The target is a transcriptional regulator from Acetobacteraceae, possibly a single domain of the protein. Its binding site combines a largely helical surface with a strand near the C-terminus, and the binder is a nanobody (VHH).

Target sequence: MDTERVARAISAAGGVGSLAQRIGITTQAISQWKRIPHLRVHDVAEATGIPLEELRPDLFRGVTVVRPEGEVVR

Starting nanobody: EVQLVESGGGLVQPGRSLTLSCAASGFTFGILYAGWYRQAPGKQRELVAAISPRIISIADSVKGRFTISRDNAKNSIYLQMNSLRPEDTALYYCAAVARNSDTAYWGQGTQVTVSS

Predicted complex (target, then binder):
Amino acid sequence: MDTERVARAISAAGGVGSLAQRIGITTQAISQWKRIPHLRVHDVAEATGIPLEELRPDLFRGVTVVRPEGEVVR
Amino acid sequence: EVQLVESGGGLVQPGRSLTLSCAASGFTFGILYAGWYRQAPGKQRELVAAISPRIISIADSVKGRFTISRDNAKNSIYLQMNSLRPEDTALYYCAAVARNSDTAYWGQGTQVTVSS
Repeated sequence: MDTERVARAISAAGGVGSLAQRIGITTQAISQWKRIPHLRVHDVAEATGIPLEELRPDLFRGVTVVRPEGEVVR
Repeated sequence: EVQLVESGGGLVQPGRSLTLSCAASGFTFGILYAGWYRQAPGKQRELVAAISPRIISIADSVKGRFTISRDNAKNSIYLQMNSLRPEDTALYYCAAVARNSDTAYWGQGTQVTVSS
């Protein structure tokens, strides 16, 4: 479940190297993830285009997400 | 070394307001993501509000009462808590990540107690 969500995020970013570069951490850090860390989930969502509630449904159940006007989410 | 220092907690009556502050130091390029989390006794830590360059998240239980904001000049984030209720009683933590760090950072927490 959580490892599948990590794998989905890596695939959506175009690989572990691409994800690492986009969110500004090492590939070593990502390779150790058992689940997407709650402090990285916003960066991962911005890098992958995957909604926050699909990356960490346990954290975003009952949470409203607002995007600033004029920004594009990828 | 990165440090997060929370302030603004305390004991208040229901219906009153508090402003929590979290000042960050030691970041070269500023904070990419920061947020407020809380943990009440016997409960899991939960997200209250978070801010990033493109996204603001806020828990439905505090929507309309709490507002997160950021002051880049002071390298600080704030949580304005209005219309406080006893169920808001918790230890409130600031957390942050930076672009060039593999590590997420947490403050020590500031207690908010809402009681008659």

All structures and binding outcomes here are computed predictions rather than measurements. Residues are numbered sequentially along each chain, not by an antibody scheme.

At the start, the nanobody's CDR1, CDR3 and framework surround target L39. CDR2 meets target H42 and E46 and pairs with the strand at T64 and V66, while CDR3 also reaches target R22, T26 and R40. Each candidate is compared with its parent, the best design so far.

## Candidate 1

What happens with S57→Y in CDR2 and T103→Q in CDR3?

Predicted affinity falls, and the parent stays. Binder S57 hydrogen-bonds to target H42, while T103 only grazes target R40. The candidate cannot be placed reliably, so its contacts are unknown. Tyrosine may be too bulky for serine's place, but the two effects cannot be separated.

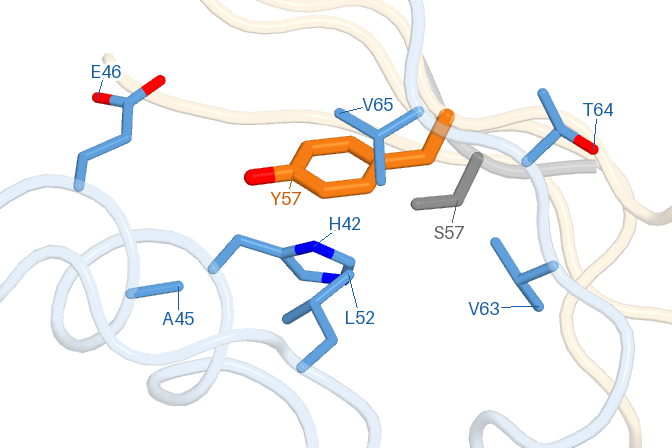
S57→Y near target H42, E46 and V63, with the old side chain gray, the new one orange and target residues blue. Only one of the repeated predictions is pictured each time, with dashes for its possible hydrogen bonds; the description keeps to bonds found in a majority of the models.

## Candidate 2

How do A95→S and S101→D, both in CDR3, affect binding?

The pair is predicted to be deleterious and is dropped. In the parent, A95 rests against target L39, and the backbone of S101 bonds to target R40. A hydroxyl might suit the leucine poorly, though no dependable model of the new complex confirms this.

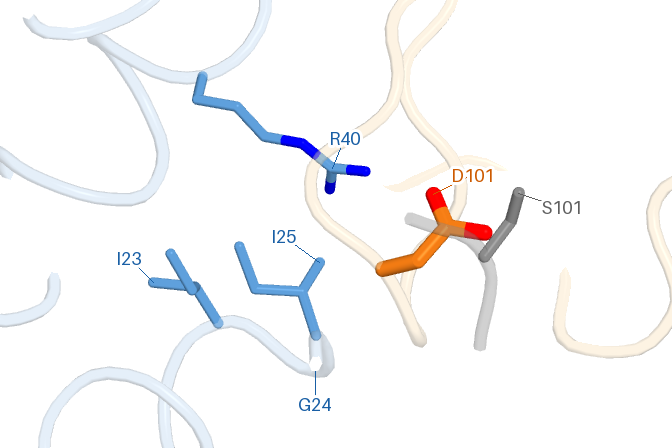
S101→D, overlaid on the parent's pose, near target G24, I25 and R40.

## Candidate 3

What does A59→S do in CDR2?

Predicted affinity is essentially unchanged, so the parent remains. Alanine and serine both merely brush target G62 and V63, and the added hydroxyl finds no partner on the target.

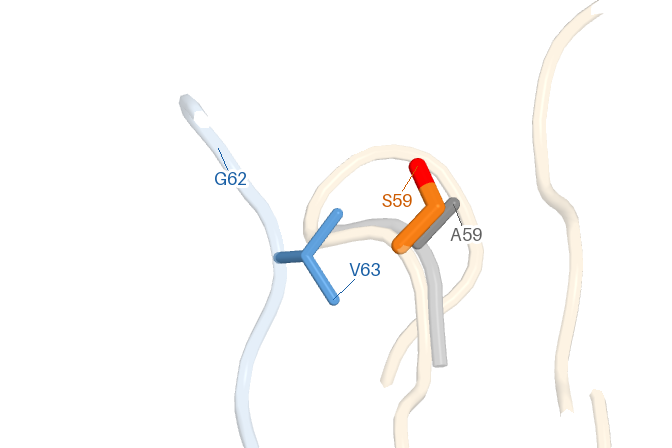
A59→S beside target G62 and V63.

## Candidate 4

What follows from P53→E in CDR2?

The mutation is predicted to be neutral and is not kept. Proline lightly touches target E46 and P68, and glutamate retains only the faint contact with P68. The new charge forms no salt bridge across the interface.

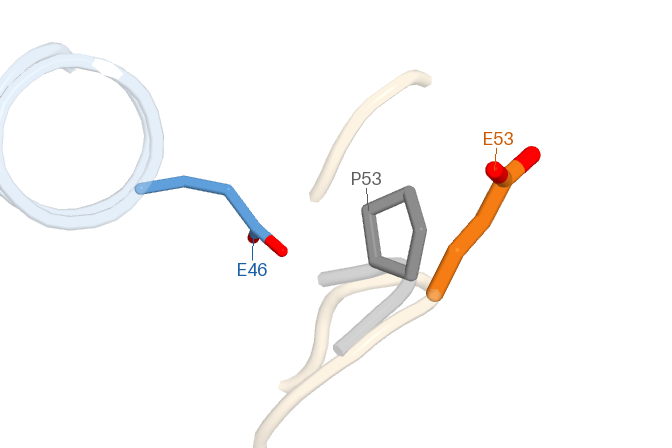
P53→E near target E46.

## Candidate 5

How does the design respond to S57→T in CDR2 with T103→S in CDR3?

Predicted affinity holds steady, and neither mutation is retained. Threonine preserves the hydrogen bond to target H42 and adds packing against H42, V63 and V65, but binder L47 loses its contact with V63, perhaps offsetting the gain. Binder position 103 still just skims target R40.

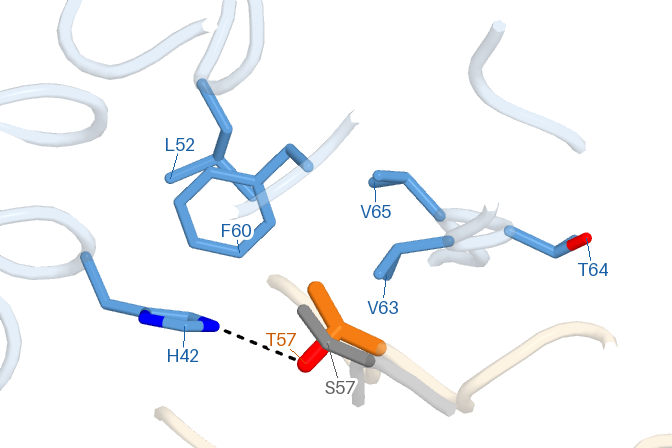
S57→T among target H42, V63 and V65.

## Candidate 6

What is the effect of R54→Y in CDR2 with R99→L in CDR3?

The predicted effect is negative, so the parent stands. Binder R54 lies against target E46 and bonds to it through the backbone, while R99 hydrogen-bonds to the backbone of target R22. Both positive charges are removed, but the candidate's placement is too uncertain to show which contacts suffer.

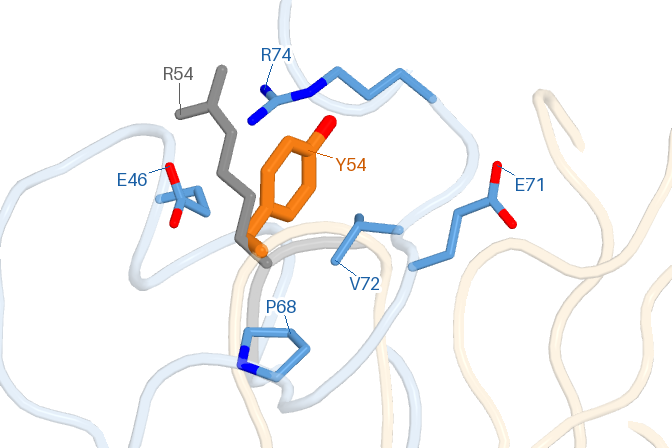
R54→Y near target E46, P68 and E71.

## Candidate 7

What if R99→L comes with Y33→Q in CDR1?

This pair is predicted to be neutral and is left behind. Like tyrosine, glutamine packs against target L39 and H42, and it adds hydrogen bonds to the H42 side chain and the backbones of H38 and H42. Binder L99 gives up the bond to target R22 and scarcely reaches I23 and G24.

Gains and losses may cancel. Alternatively, R99 may be dispensable, which would point to R54→Y as the trouble in candidate 6.

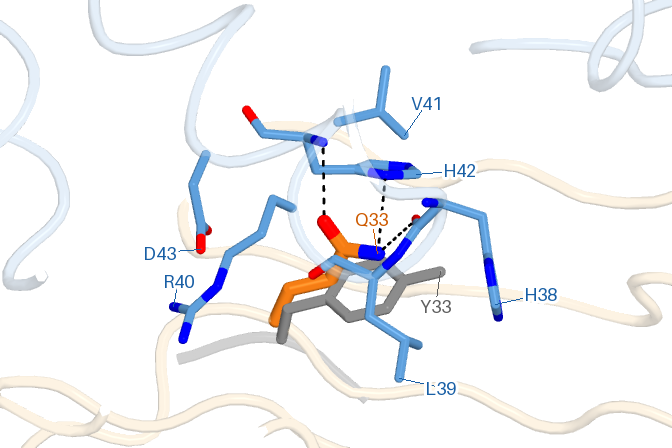
Y33→Q beside target H38, L39 and H42.

## Candidate 8

How do I55→E and S57→K fare together in CDR2?

Predicted affinity is lower, and both are discarded. In the parent, I55 packs against target H42 and E46, and S57 bonds to H42. No trustworthy pose emerges for the candidate. Glutamate may repel target E46, and lysine, like tyrosine earlier, may be too large for a place that accepts serine or threonine.

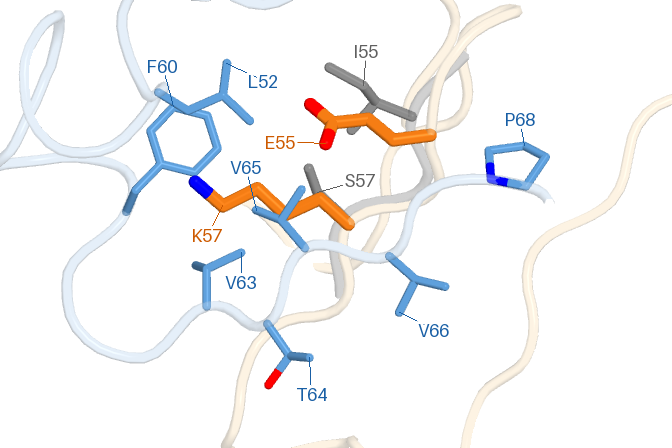
I55→E and S57→K, overlaid on the parent's pose, near target L52, V63 and V65.

## Candidate 9

What does Y33→F do in CDR1?

Predicted affinity rises, and this candidate becomes the parent. Phenylalanine keeps the ring against target L39 and H42, and the backbone of binder I55 gains a hydrogen bond to target E46. Tyrosine's hydroxyl has no bonding partner on the target, so removing it plausibly lowers the cost of burying the ring.

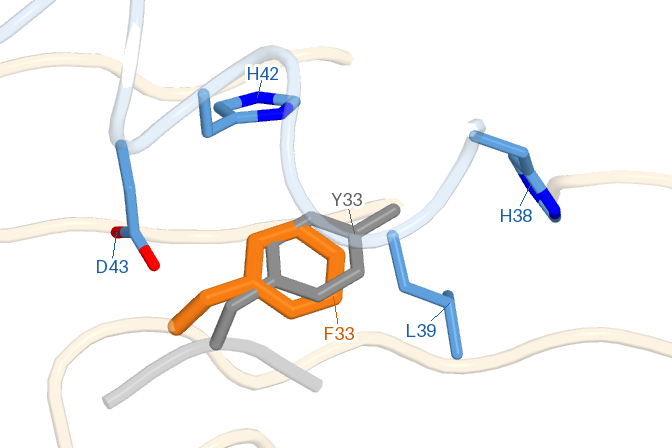
Y33→F beside target L39, H42 and D43.

## Candidate 10

What comes of L32→S in CDR1 with N100→G in CDR3?

The predicted effect is positive, and both mutations carry forward. Leucine hardly touches target I23 and D43, whereas serine hydrogen-bonds to D43. Glycine preserves asparagine's backbone bond to target G24, which needs no side chain. Binder A50 and S52 also gain contacts with target H42, as does binder I58 with target T64.

Giving the aspartate a polar partner is an appealing explanation, but neither mutation is tested alone.

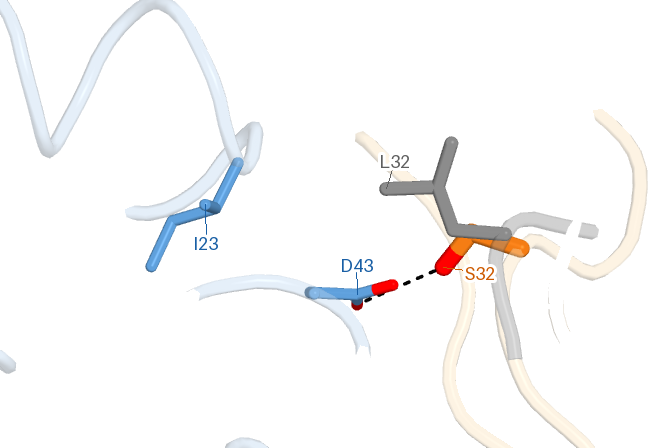
L32→S near target I23 and D43.

## Candidate 11

How does A59→S in CDR2 combine with V97→T in CDR3?

Predicted affinity is higher, making this the new parent. Binder position 59 stays on the fringe of target G62 and V63. The parent's V97 packs against target R40, while the similarly shaped threonine contacts both L39 and R40 and hydrogen-bonds to D43. Binder Y37 loses its packing with target H38.

Since A59→S alone is neutral in an earlier parent, the threonine is the likelier source of the gain.

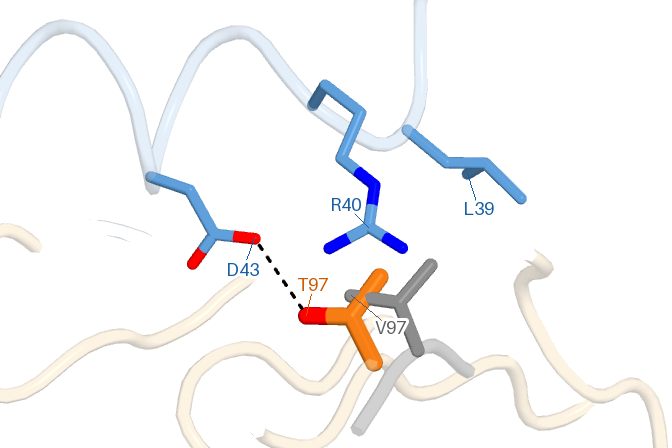
V97→T beside target L39, R40 and D43.

## Candidate 12

What happens with F33→I in CDR1?

Predicted affinity falls sharply, so F33 stays. Phenylalanine spans target L39 and H42, but isoleucine reaches only H42. Binder A50 and S52 also lose their hold on H42, and new contacts from binder Y37, R54 and I55 do not compensate.

Tyrosine, glutamine and phenylalanine all touch both target residues, which suggests that reach and shape matter more here than hydrophobicity alone.

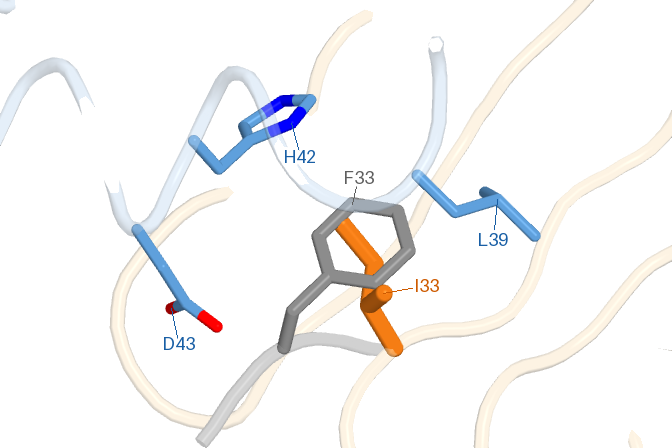
F33→I near target L39, H42 and D43.

## Candidate 13

What results from A34→S in CDR1 with T97→V in CDR3?

The pair is predicted to be deleterious and is set aside. Neither residue at binder position 34 contacts the target consistently. Valine keeps the packing with target R40 but loses L39 and the bond to D43, although binder Y37 regains target H38. This supports a role for the threonine hydroxyl, though an indirect effect of A34→S remains possible.

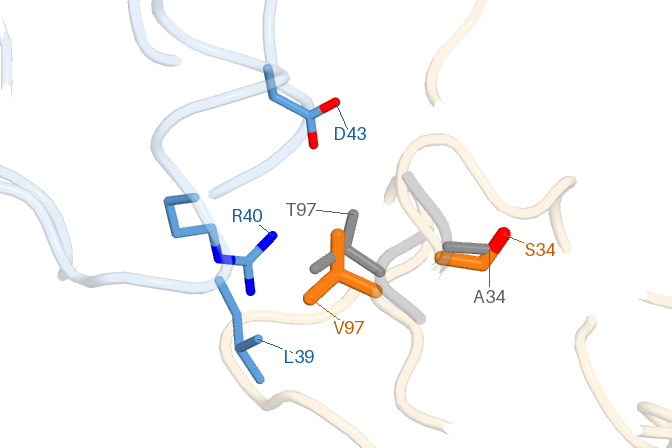
T97→V and A34→S with target L39, R40 and D43.

## Candidate 14

How does S59→M in CDR2 compare with the parent?

The predicted effect is negligible, and serine remains. Even the longer methionine only grazes target G62 and V63, while binder I56 loses its packing against target V66. This position appears to tolerate quite different side chains.

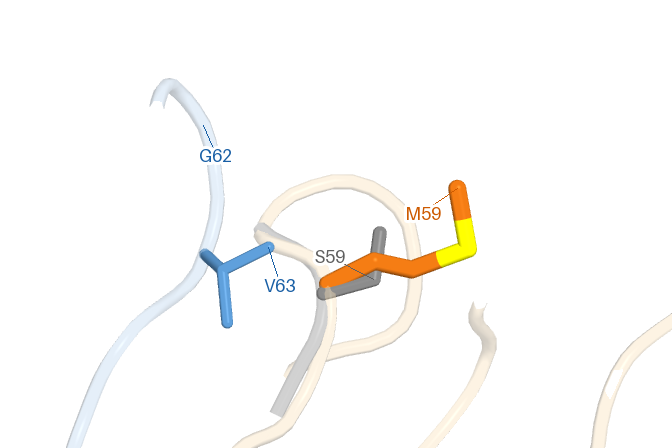
S59→M beside target G62 and V63.

## Candidate 15

What does T103→D do in CDR3?

Predicted affinity stays about level, and the parent is retained. Threonine's glancing contact with target R40 gives way to a hydrogen bond from the aspartate's backbone. Despite the opposite charges, no salt bridge appears, which may explain the lack of gain.

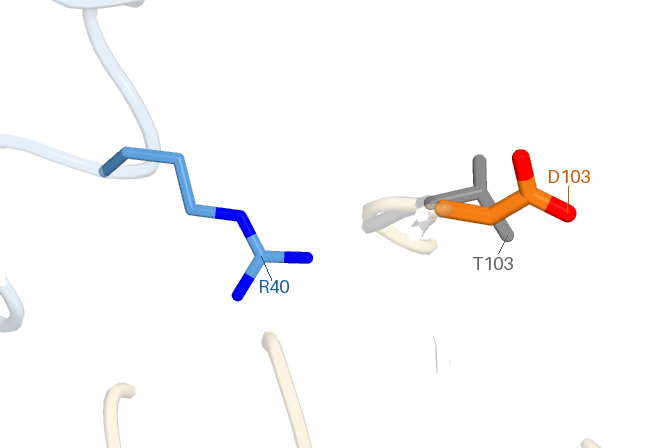
T103→D near target R40.

## Candidate 16

How does S101→D in CDR3 fare on its own?

It is predicted to be neutral and is not adopted. Both residues bond to target R40 through their backbone, so the side chain seems to matter little. That casts suspicion on A95→S in candidate 2, although the parents differ.

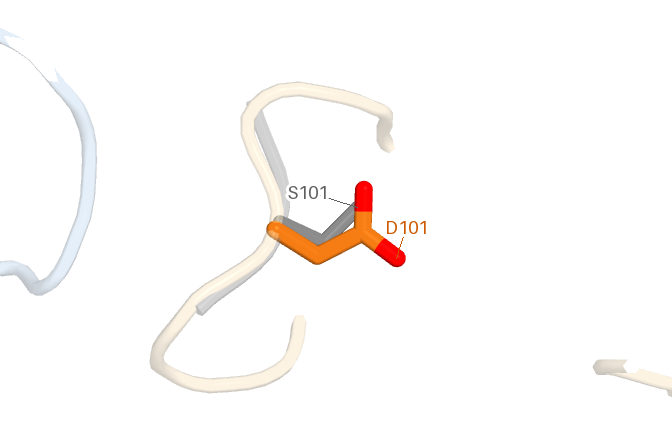
S101→D, with no target residue close enough to be drawn.

## Candidate 17

What is the effect of P53→S in CDR2?

Predicted affinity is lower, so proline stays. In this parent it packs against target E46, and serine substitutes a backbone hydrogen bond. Binder A50 loses its packing with target H42, and S52 loses its bond to H42 and its packing with E46, while binder Y37 and R54 gain contacts.

Proline may help position its neighbors in this parent. Glutamate is tolerated here in the starting design, however, so proline is not a general requirement.

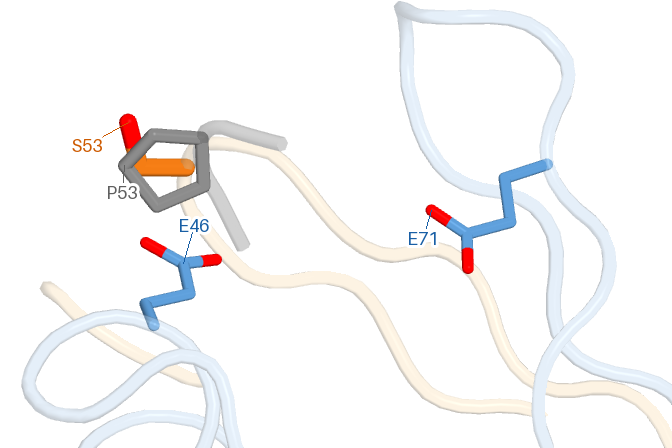
P53→S near target E46 and E71.

## The resulting design

Candidate 11 is the best overall, carrying L32→S, Y33→F, A59→S, V97→T and N100→G. Its predicted affinity is far higher than that of the starting nanobody, and its interface is modelled with confidence.

Final sequence: EVQLVESGGGLVQPGRSLTLSCAASGFTFGISFAGWYRQAPGKQRELVAAISPRIISISDSVKGRFTISRDNAKNSIYLQMNSLRPEDTALYYCAATARGSDTAYWGQGTQVTVSS

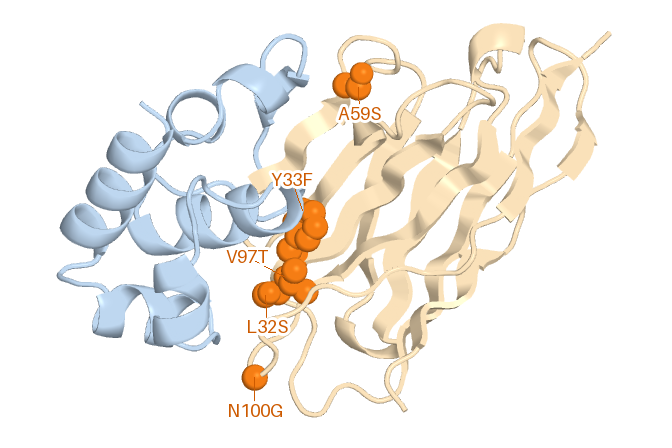
The whole final complex, with the target pale blue, the binder pale orange and the side chains that differ from the start as orange spheres.

## What the target asks of a binder

The predictions favor a largely nonpolar surround for target L39, supplied by binder F33, Y37, A95, A104 and W106. Position 33 does best with phenylalanine, which bridges target L39 and H42. Alongside it, small hydroxyl-bearing residues at binder positions 32 and 97 give target D43 hydrogen-bond partners.

In CDR2, the favored arrangement sets A50, S52, P53, R54 and I55 against target H42 and E46, with serine or threonine at 57. Binder I56, I58 and D60 pair through their backbones with target V66, T64 and G62. In CDR3, G100 and S101 use their backbones to hold target G24 and R40, and D102 bonds to target T26. The side chains tried at binder positions 59 and 101 seem to matter little, and position 103 accepts serine or aspartate.

The predictions weigh most clearly against isoleucine at 33, and also against serine at 53. More tentatively, because the evidence comes from paired mutations, they disfavor large residues at 57, an acid at 55, tyrosine at 54, serine at 95 and loss of the hydroxyl at 97.